Substitutions in a nanobody modelled against an AbiEi family antitoxin domain

The target was a type IV toxin-antitoxin system AbiEi family antitoxin domain-containing protein from Flavobacteriales.

Target sequence: METSKSQIENKIMKSSRGELFFADDFSKYGSSENIRQVLSRLEKEGVLERIAHGIYLKPKIDSLLGTVYPNTEEVAKEIAKRDKSLIAPTGVLALFLLGLSSQVPLKAVYLTDGSPREIKIGKRSVRFKRTTPKSFAIKDELLHLIVQAFKEIGQKEVSADFLHRIKPAVKKLTKETIKSQLKYAPVWIQKNINNLYQSTKDVD

Starting nanobody, numbered sequentially along the chain: QVQLQESGGGLVQAGGSLRLSCVASGRSISDDLVVWFRQAPGKERKFVAAIYRSITRYAESVKGRFTISRDNAKNTVHLQMNSLKPEDTAVYYCHSVSFLENEDYWGKGTQVTVSS

Backbone model:
């Protein structure tokens, strides 16, 4: 008869290499403390590699290449899916895409409405910074980028020049998008976007 | 191993059209920022167009004439170039940026030549 700890070990040993394991996946086999103890032991023994809090990888070992890690982007998206959360690049990308910065961004920190995490896969890492859940209720991609651009600049740095330069993007928003989604942005951003949108509407 | 391969360049008369393709292998670029650049001989590399998901940006000199698009099923980004002018003559480069991996990739370029 297998103990609950033995059942957890057997499931992991039978699994394919390269597979991710979440501590919560083993809830039917024992208490949270038992599960953590088993996973911690398997990590110390080199069977698992901890890539984030409560998340483990069964590494794939190639005789010529050594440890073969899964694609970092795929792992990060799987974690976000498990957390039932959204991730998005930071406002630097928004500034570039809206024509407010000339430099192509090469690095980003992902925003999440879930738990902040640092995910380490081999030598690579991805960091999720927490933001307000309200900002992820904005499903319209353009409105989301405009909100992220305002956040990147910051309320104190909003100038007449910035407002002039972002106005063409605001003009492309639909009335329906503003009515249904703008309320999830910070109030100071709502005010700026509404003022800009009204100026485009008044000229119609 | 990630590779980007541009194609679709060539010689065309002014006013004509070409369609460039950038095909990626080794990973999906569906969530990448993909940018077209061009470089004329002896000049600096210049921004042409970018796409991220459904959002596009164009250099002022190509707005209304060029259209960037994405075919995720084929792991490909296209640049449709209409109403071509001699000043569009350049080597066109595809640049793909993966923010999650903190890596970027360049294609080898494709020559576009527009005769007057």
């Amino acid at each position: 008869m297998e103990t609950s700890k033995s059942q957890i070990e057997n499931k992991i040993m039978k699994s394919s290499r390269g597979e991710l394991f979440f501590a919560d996946d083993f809830s039917k086999y024992g208490s949270s403390e038992n599960i953590r103890q088993v996973l911690s032991r398997l990590e110390k023994e080199g069977v698992l590699e901890r890539i984030a809090h409560g998340i483990y990888l069964k590494p794939k070992i190639d005789s010529l290449l050594g440890t073969v890690y899964p694609n970092t982007e795929e792992v990060a998206k799987e974690i976000a899916k498990r957390d039932k959360s959204l991730i998005a690049p930071t406002g630097v990308l928004a500034l570039f895409l809206l024509g407010l910065s000339s430099q192509v961004p090469l690095k980003a920190v992902y925003l999440t409405d879930g738990s902040p995490r640092e995910i380490k896969i081999g030598k690579r890492s991805v960091r999720f910074k927490r933001t307000t859940p309200k900002s992820f209720a904005i499903k319209d991609e353009l409105l989301h980028l405009i909100v992220q651009a305002f956040k990147e600049i910051g309320q104190k740095e909003v100038s007449a020049d910035f407002l002039h330069r972002i106005k063409p993007a605001v003009k492309k928003l639909t009335k329906e998008t503003i009515k249904s989604q703008l309320k999830y942005a910070p109030v100071w951003i709502q005010k700026n976007i509404n003022n800009l949108y009204q100026s485009t509407k008044d000229v119609d | 191993q990630v590779q980007l391969q541009e194609s679709g360049g060539g010689l065309v008369q002014a006013g004509g059209s070409l369609r460039l393709s950038c095909v990626a292998s080794g990973r999906s670029i569906s969530d990448d920022l993909v940018v077209w650049f061009r470089q004329a001989p002896g000049k600096e590399r210049k921004f042409v167009a970018a796409i991220y998901r459904s959002i596009t940006r164009y250099a002022e000199s190509v707005k209304g004439r060029f259209t960037i698009s994405r075919d995720n099923a084929k792991n490909t980004v296209h640049l449709q170039m209409n109403s071509l002018k001699p000043e569009d003559t350049a080597v066109y480069y595809c640049h793909s940026v993966s923010f999650l991996e903190n890596e970027d990739y360049w294609g080898k370029g494709t020559q576009v030549t527009v005769s007057s």

All structures and binding effects reported here were predicted by computation, not measured.

The first variant changed the binder's leucine 33 to phenylalanine in CDR1 and leucine 100 to threonine in CDR3. Given these substitutions, the model predicted diminished binding relative to the starting nanobody, which remained the working design. Phe33 kept the leucine's contacts with target Leu93, Phe96 and Pro105 and added Val104, although binder Val35 lost that residue. Leu100 had rested against target Thr72, Glu73, Tyr110 and Val126, whereas the shorter, polar threonine made no lasting contact. That loss was a plausible cause, but the substitutions were not separated.

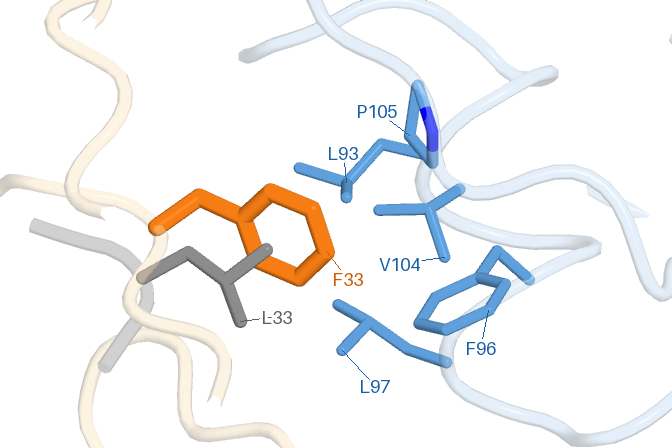
Leucine 33 to phenylalanine near target Leu93, Phe96 and Pro105, with the old side chain gray, the new one orange and target residues blue. In every panel, a dashed line is a polar contact in that particular model; only those that persist from model to model count as bonds in the text.

The variant combining serine 98 to aspartate with leucine 100 to histidine, both in CDR3, was predicted to bind less well. His100 preserved the leucine's contacts and added a hydrogen bond to target Tyr110. Ser98 had made no steady contact, and Asp98 only grazed target Leu106, while binder Ser54 lost its backbone hydrogen bond to target Glu141. Added negative charge near target Glu73, or a polar ring replacing leucine, may have been unfavorable.

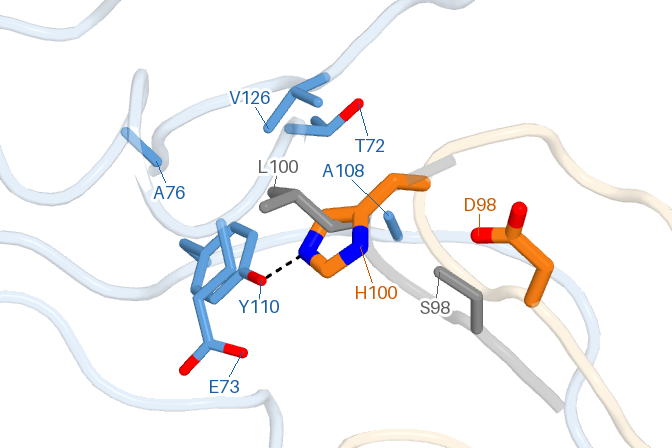
Serine 98 to aspartate and leucine 100 to histidine, with target Glu73, Tyr110 and Val126.

When alanine 50 to aspartate and serine 54 to glycine in CDR2 were compared with the working design, the predicted advantage lay heavily with the working design. Ala50 had sat against target Phe96, and Ser54 had hydrogen-bonded to target Glu141. The variant could not be placed reliably, so its contacts were unknown. Either burying a charge against an aromatic ring or removing the serine hydroxyl could have been responsible.

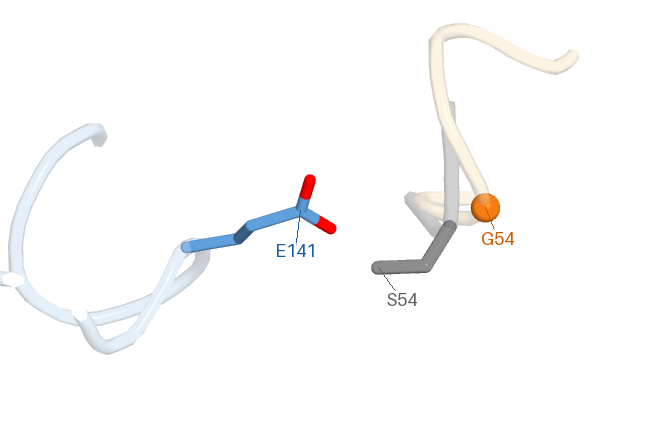
Serine 54 to glycine beside target Glu141, with the variant superimposed on the earlier design's pose.

Following arginine 57 to alanine in CDR2, predicted affinity decreased sharply. The arginine had lain along target Phe96, Leu97 and Gly99 and hydrogen-bonded to the backbone of Phe96 and Ser101. Alanine could offer neither that reach nor those hydrogen bond donors, and no dependable binding arrangement emerged, suggesting that Arg57 was an anchor.

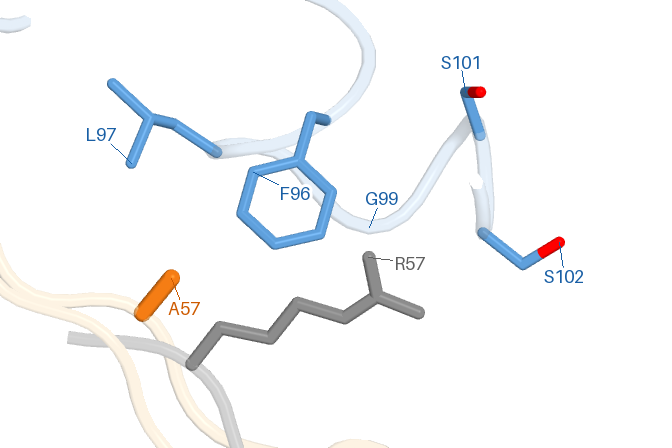
Arginine 57 to alanine, with target Phe96, Leu97, Gly99 and Ser101.

Glutamate 101 to alanine in CDR3 made the nanobody a better predicted binder, and this variant became the working design. The glutamate had hydrogen-bonded to target Asn71, whereas alanine only brushed Thr72, Glu73 and Arg124. Elsewhere, binder Phe37 in the framework met target Val104, and binder Asn102 gained a hydrogen bond to the backbone of target Ser125. Removing a negative charge near Glu73 may have outweighed the lost bond.

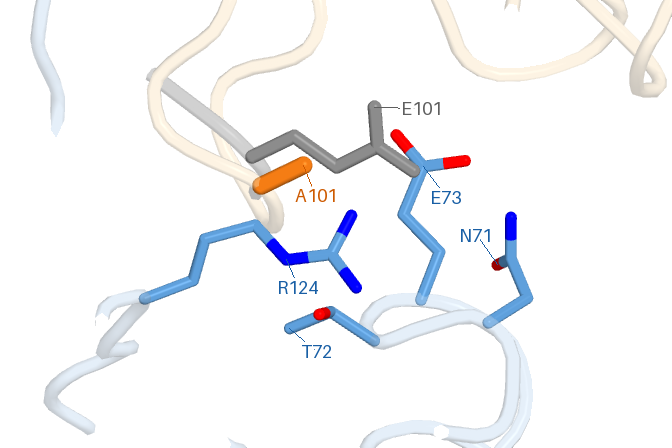
Glutamate 101 to alanine, with target Asn71, Thr72, Glu73 and Arg124.

Given arginine 53 to phenylalanine in CDR2, the model expected diminished binding. Arginine had rested against target Glu141, which phenylalanine scarcely reached, and the bond between binder Asn102 and target Ser125 disappeared. A flexible, positive side chain probably suited this acidic neighbor better, although no salt bridge had been modelled.

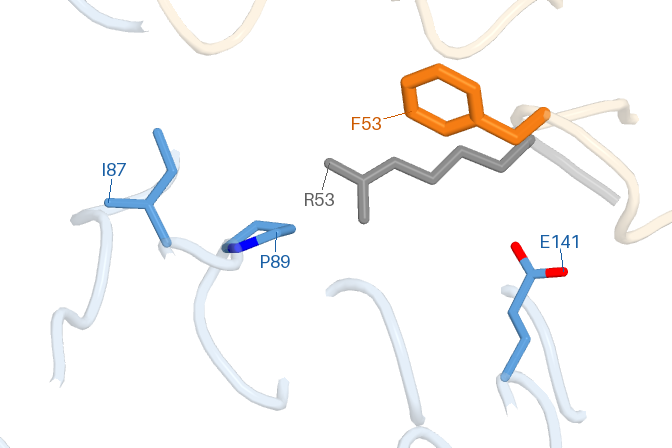
Arginine 53 to phenylalanine, with target Ile87, Pro89 and Glu141.

The variant with valine 97 to isoleucine and asparagine 102 to aspartate, both in CDR3, was predicted to bind better and was carried forward. Ile97 contacted target Leu106, as valine had. Asp102 kept the hydrogen bond to the target Ser125 backbone, added packing against Arg124 and Ser125, and formed a salt bridge with Lys107. An acid appeared well matched to this basic patch, though the isoleucine may also have contributed.

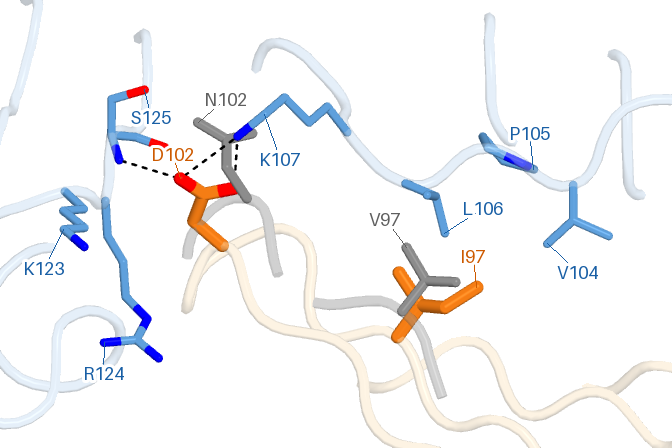
Valine 97 to isoleucine and asparagine 102 to aspartate, with target Leu106, Lys107, Arg124 and Ser125.

With phenylalanine 99 to methionine in CDR3, the predicted advantage went to the working design by a wide margin. Phenylalanine had spanned target Leu93, Pro105, Leu106, Lys107, Ala108 and Tyr110, and methionine retained all but Leu93. Binder Asp102 also lost its Arg124 packing and Ser125 hydrogen bond, although binder Ser98 gained a bond to target Glu73. The broad, rigid ring probably filled this site and steadied the loop better than a flexible chain could.

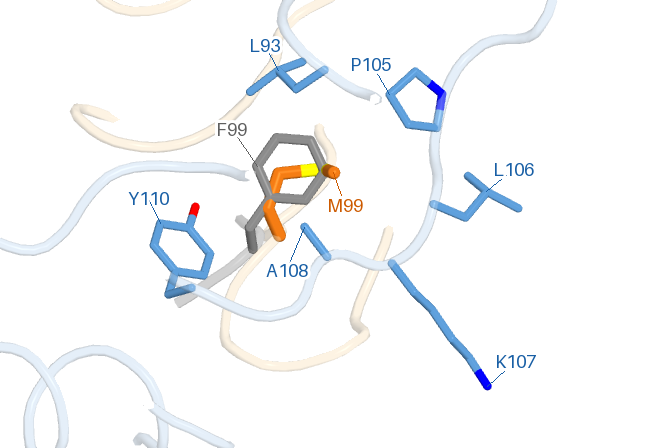
Phenylalanine 99 to methionine, with target Leu93, Pro105 to Ala108, and Tyr110.

After tyrosine 52 to phenylalanine in CDR2 and aspartate 104 to glutamine in CDR3, predicted affinity decreased. Both rings at position 52 lay against target Pro89, Leu93 and Leu97, and both residues at 104 only skimmed target Leu106. These contacts did not explain the decline. Indirect losses may have: binder Phe37 left target Val104, binder Leu100 left target Ile87, and the salt bridge from binder Asp102 to target Lys107 broke.

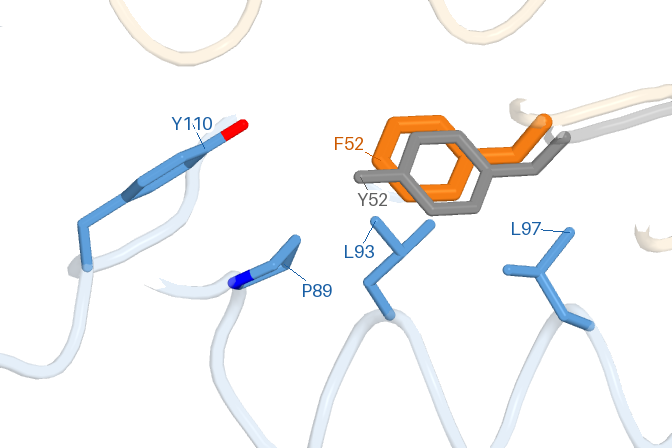
Tyrosine 52 to phenylalanine, with target Pro89, Leu93, Leu97 and Tyr110.

Relative to the working design, aspartate 102 to serine in CDR3 gave a poorer predicted binder. Serine retained only a marginal contact with target Ser125, giving up the Lys107 salt bridge, the Arg124 packing and the backbone hydrogen bond. New contacts from binder Ser98 to target Glu73 and binder Ala101 to target Thr72 evidently did not compensate. This single substitution supported a direct role for Asp102.

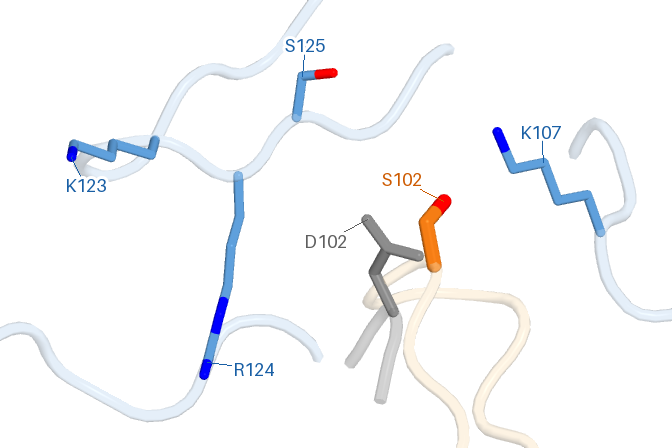
Aspartate 102 to serine, with target Lys107, Arg124 and Ser125.

Given tyrosine 52 to phenylalanine in CDR2 together with serine 98 to asparagine in CDR3, the model predicted improved binding, and the variant became the working design. Phe52 again preserved the contacts with target Pro89, Leu93 and Leu97. Where serine had hardly touched target Glu73, the longer asparagine hydrogen-bonded to it. Unlike the aspartate tried earlier, this amide could donate a bond without adding negative charge. It was the likelier source of the gain, but neither substitution was tested alone.

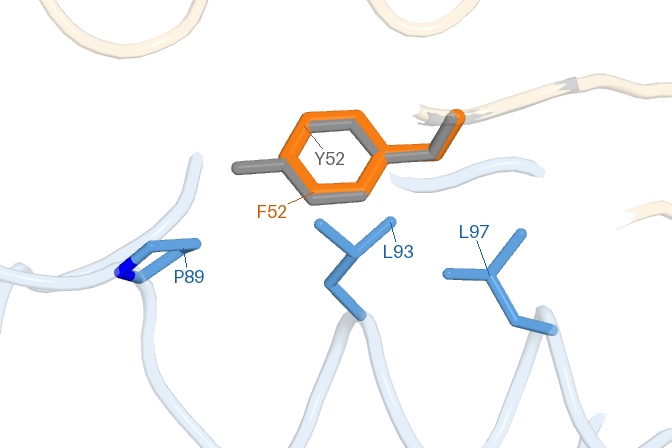
Tyrosine 52 to phenylalanine, with target Pro89, Leu93 and Leu97.

The variant with phenylalanine 99 to valine and aspartate 102 to leucine, both in CDR3, was predicted to bind far worse. Its position on the target was too uncertain to assign contacts. Valine lacked the ring that had reached from target Leu93 to Tyr110, and leucine could not reproduce the side-chain bonding of aspartate at the Lys107 patch. Earlier single substitutions suggested that both losses mattered.

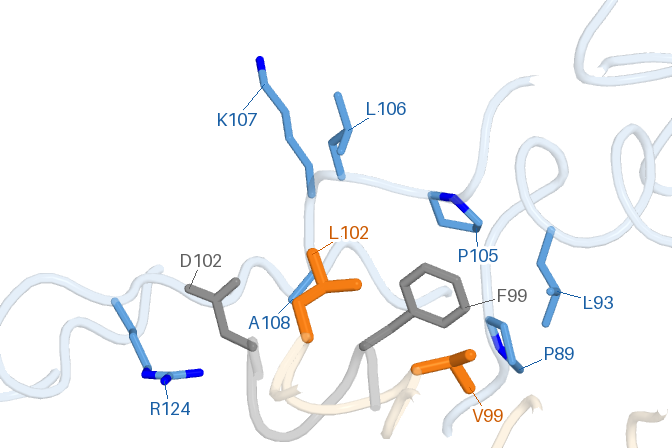
Phenylalanine 99 to valine and aspartate 102 to leucine, with target Leu93, Pro105 to Ala108, and Arg124.

Alanine 101 to glutamine with aspartate 102 to glutamine, both in CDR3, produced a predicted near tie, and the working design was retained. Ala101 had by then settled against target Glu73. Gln101 instead contacted Asn71 and Thr72, hydrogen-bonded to the backbone of Thr72 and Glu73, and bonded through its own backbone to Arg124. Gln102 kept the Ser125 hydrogen bond but lost the Lys107 salt bridge and nearby packing. Gains at 101 may have offset losses at 102 and elsewhere.

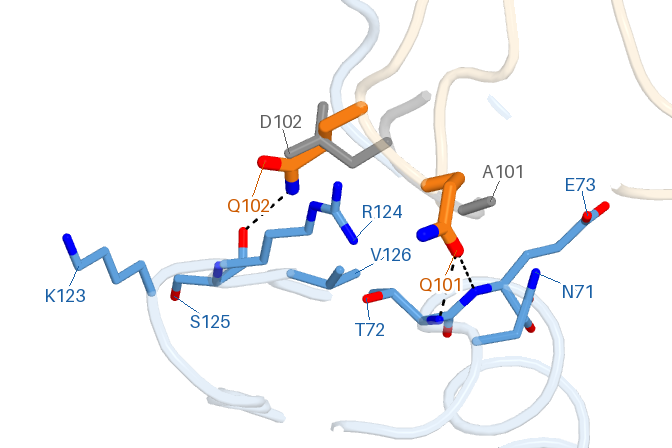
Alanine 101 and aspartate 102 each to glutamine, with target Asn71, Thr72, Glu73, Arg124 and Ser125.

Following leucine 100 to phenylalanine in CDR3, predicted affinity fell steeply. Both side chains contacted target Glu73, Ala76, Lys77, Ile87 and Tyr110, so the contacts at this position alone did not explain the result. However, binder Ala101 left target Glu73, binder Asp102 lost its Arg124 packing and Ser125 bond, and binder Asp32 approached the like-charged Glu73. The larger ring may have displaced the loop.

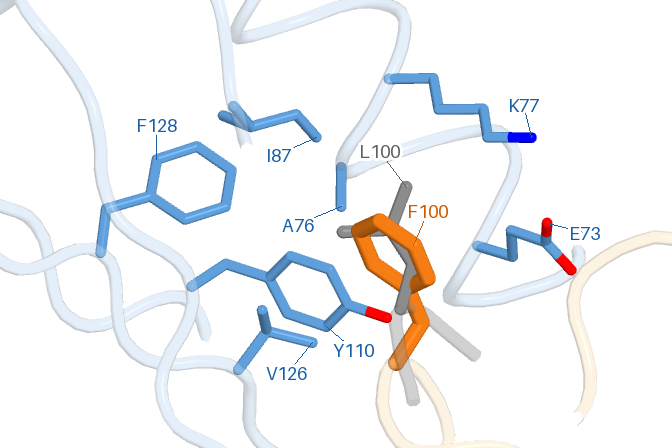
Leucine 100 to phenylalanine, with target Glu73, Ala76, Lys77, Ile87 and Tyr110.

Arginine 57 to leucine in CDR2, with glutamate 103 to tyrosine in CDR3, yielded a poorer predicted binder than the working design. Leu57 kept the packing against target Phe96, Leu97 and Gly99 but not the backbone hydrogen bonds. Tyr103 made only slight contact with target Arg124, where glutamate had formed a salt bridge. Either polar loss could have been responsible. The milder decline than with Ala57 hinted that packing supplied part of the arginine's value.

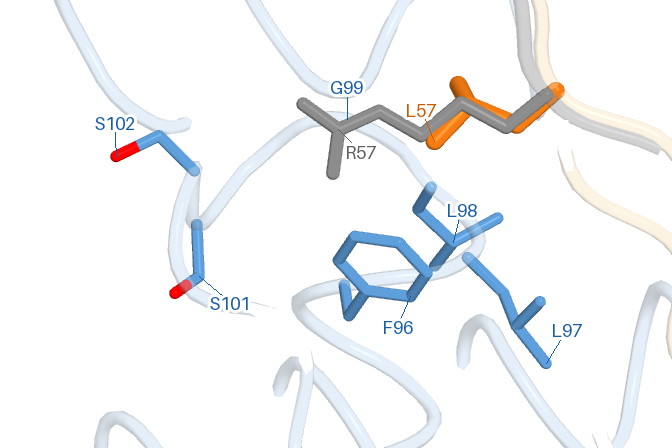
Arginine 57 to leucine, with target Phe96, Leu97, Gly99 and Ser101.

The best design carried Phe52, Ile97, Asn98, Ala101 and Asp102. It was predicted to bind far better than the starting nanobody, with a confidently modelled interface.

Final sequence: QVQLQESGGGLVQAGGSLRLSCVASGRSISDDLVVWFRQAPGKERKFVAAIFRSITRYAESVKGRFTISRDNAKNTVHLQMNSLKPEDTAVYYCHSINFLADEDYWGKGTQVTVSS

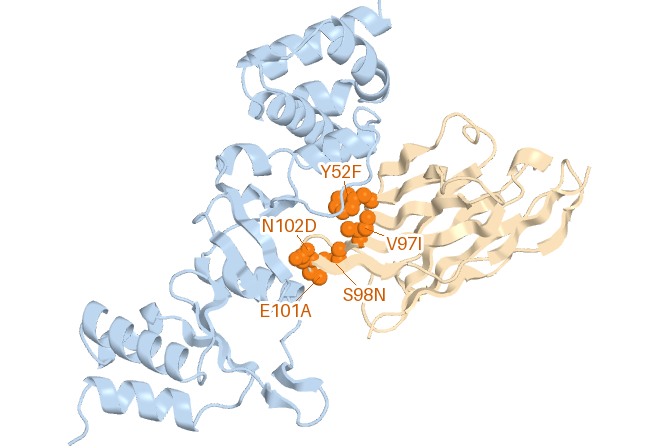
The final complex, with the target pale blue, the binder pale orange and side chains differing from the start as orange spheres.

Overall, the predictions favored nonpolar coverage of the target surface around Leu93, Phe96, Leu97 and Leu106, supported by specific polar contacts. On the binder, the clearest requirements were arginine at 57 to reach the target backbone, phenylalanine at 99, and a medium-sized aliphatic leucine at 100. The favored design also placed an aromatic ring at 52, arginine at 53 and serine at 54 beside target Glu141, and acids at 102 and 103 against target Lys107 and Arg124. Near target Glu73, neutral residues were preferred: asparagine at 98 and alanine, or possibly glutamine, at 101. The predictions argued against truncating Arg57, replacing the Phe99 ring, enlarging Leu100, or putting phenylalanine at 53, glutamate at 101 or serine at 102. Acids at 50 and 98 and threonine or histidine at 100 also appeared unfavorable, though only in paired substitutions.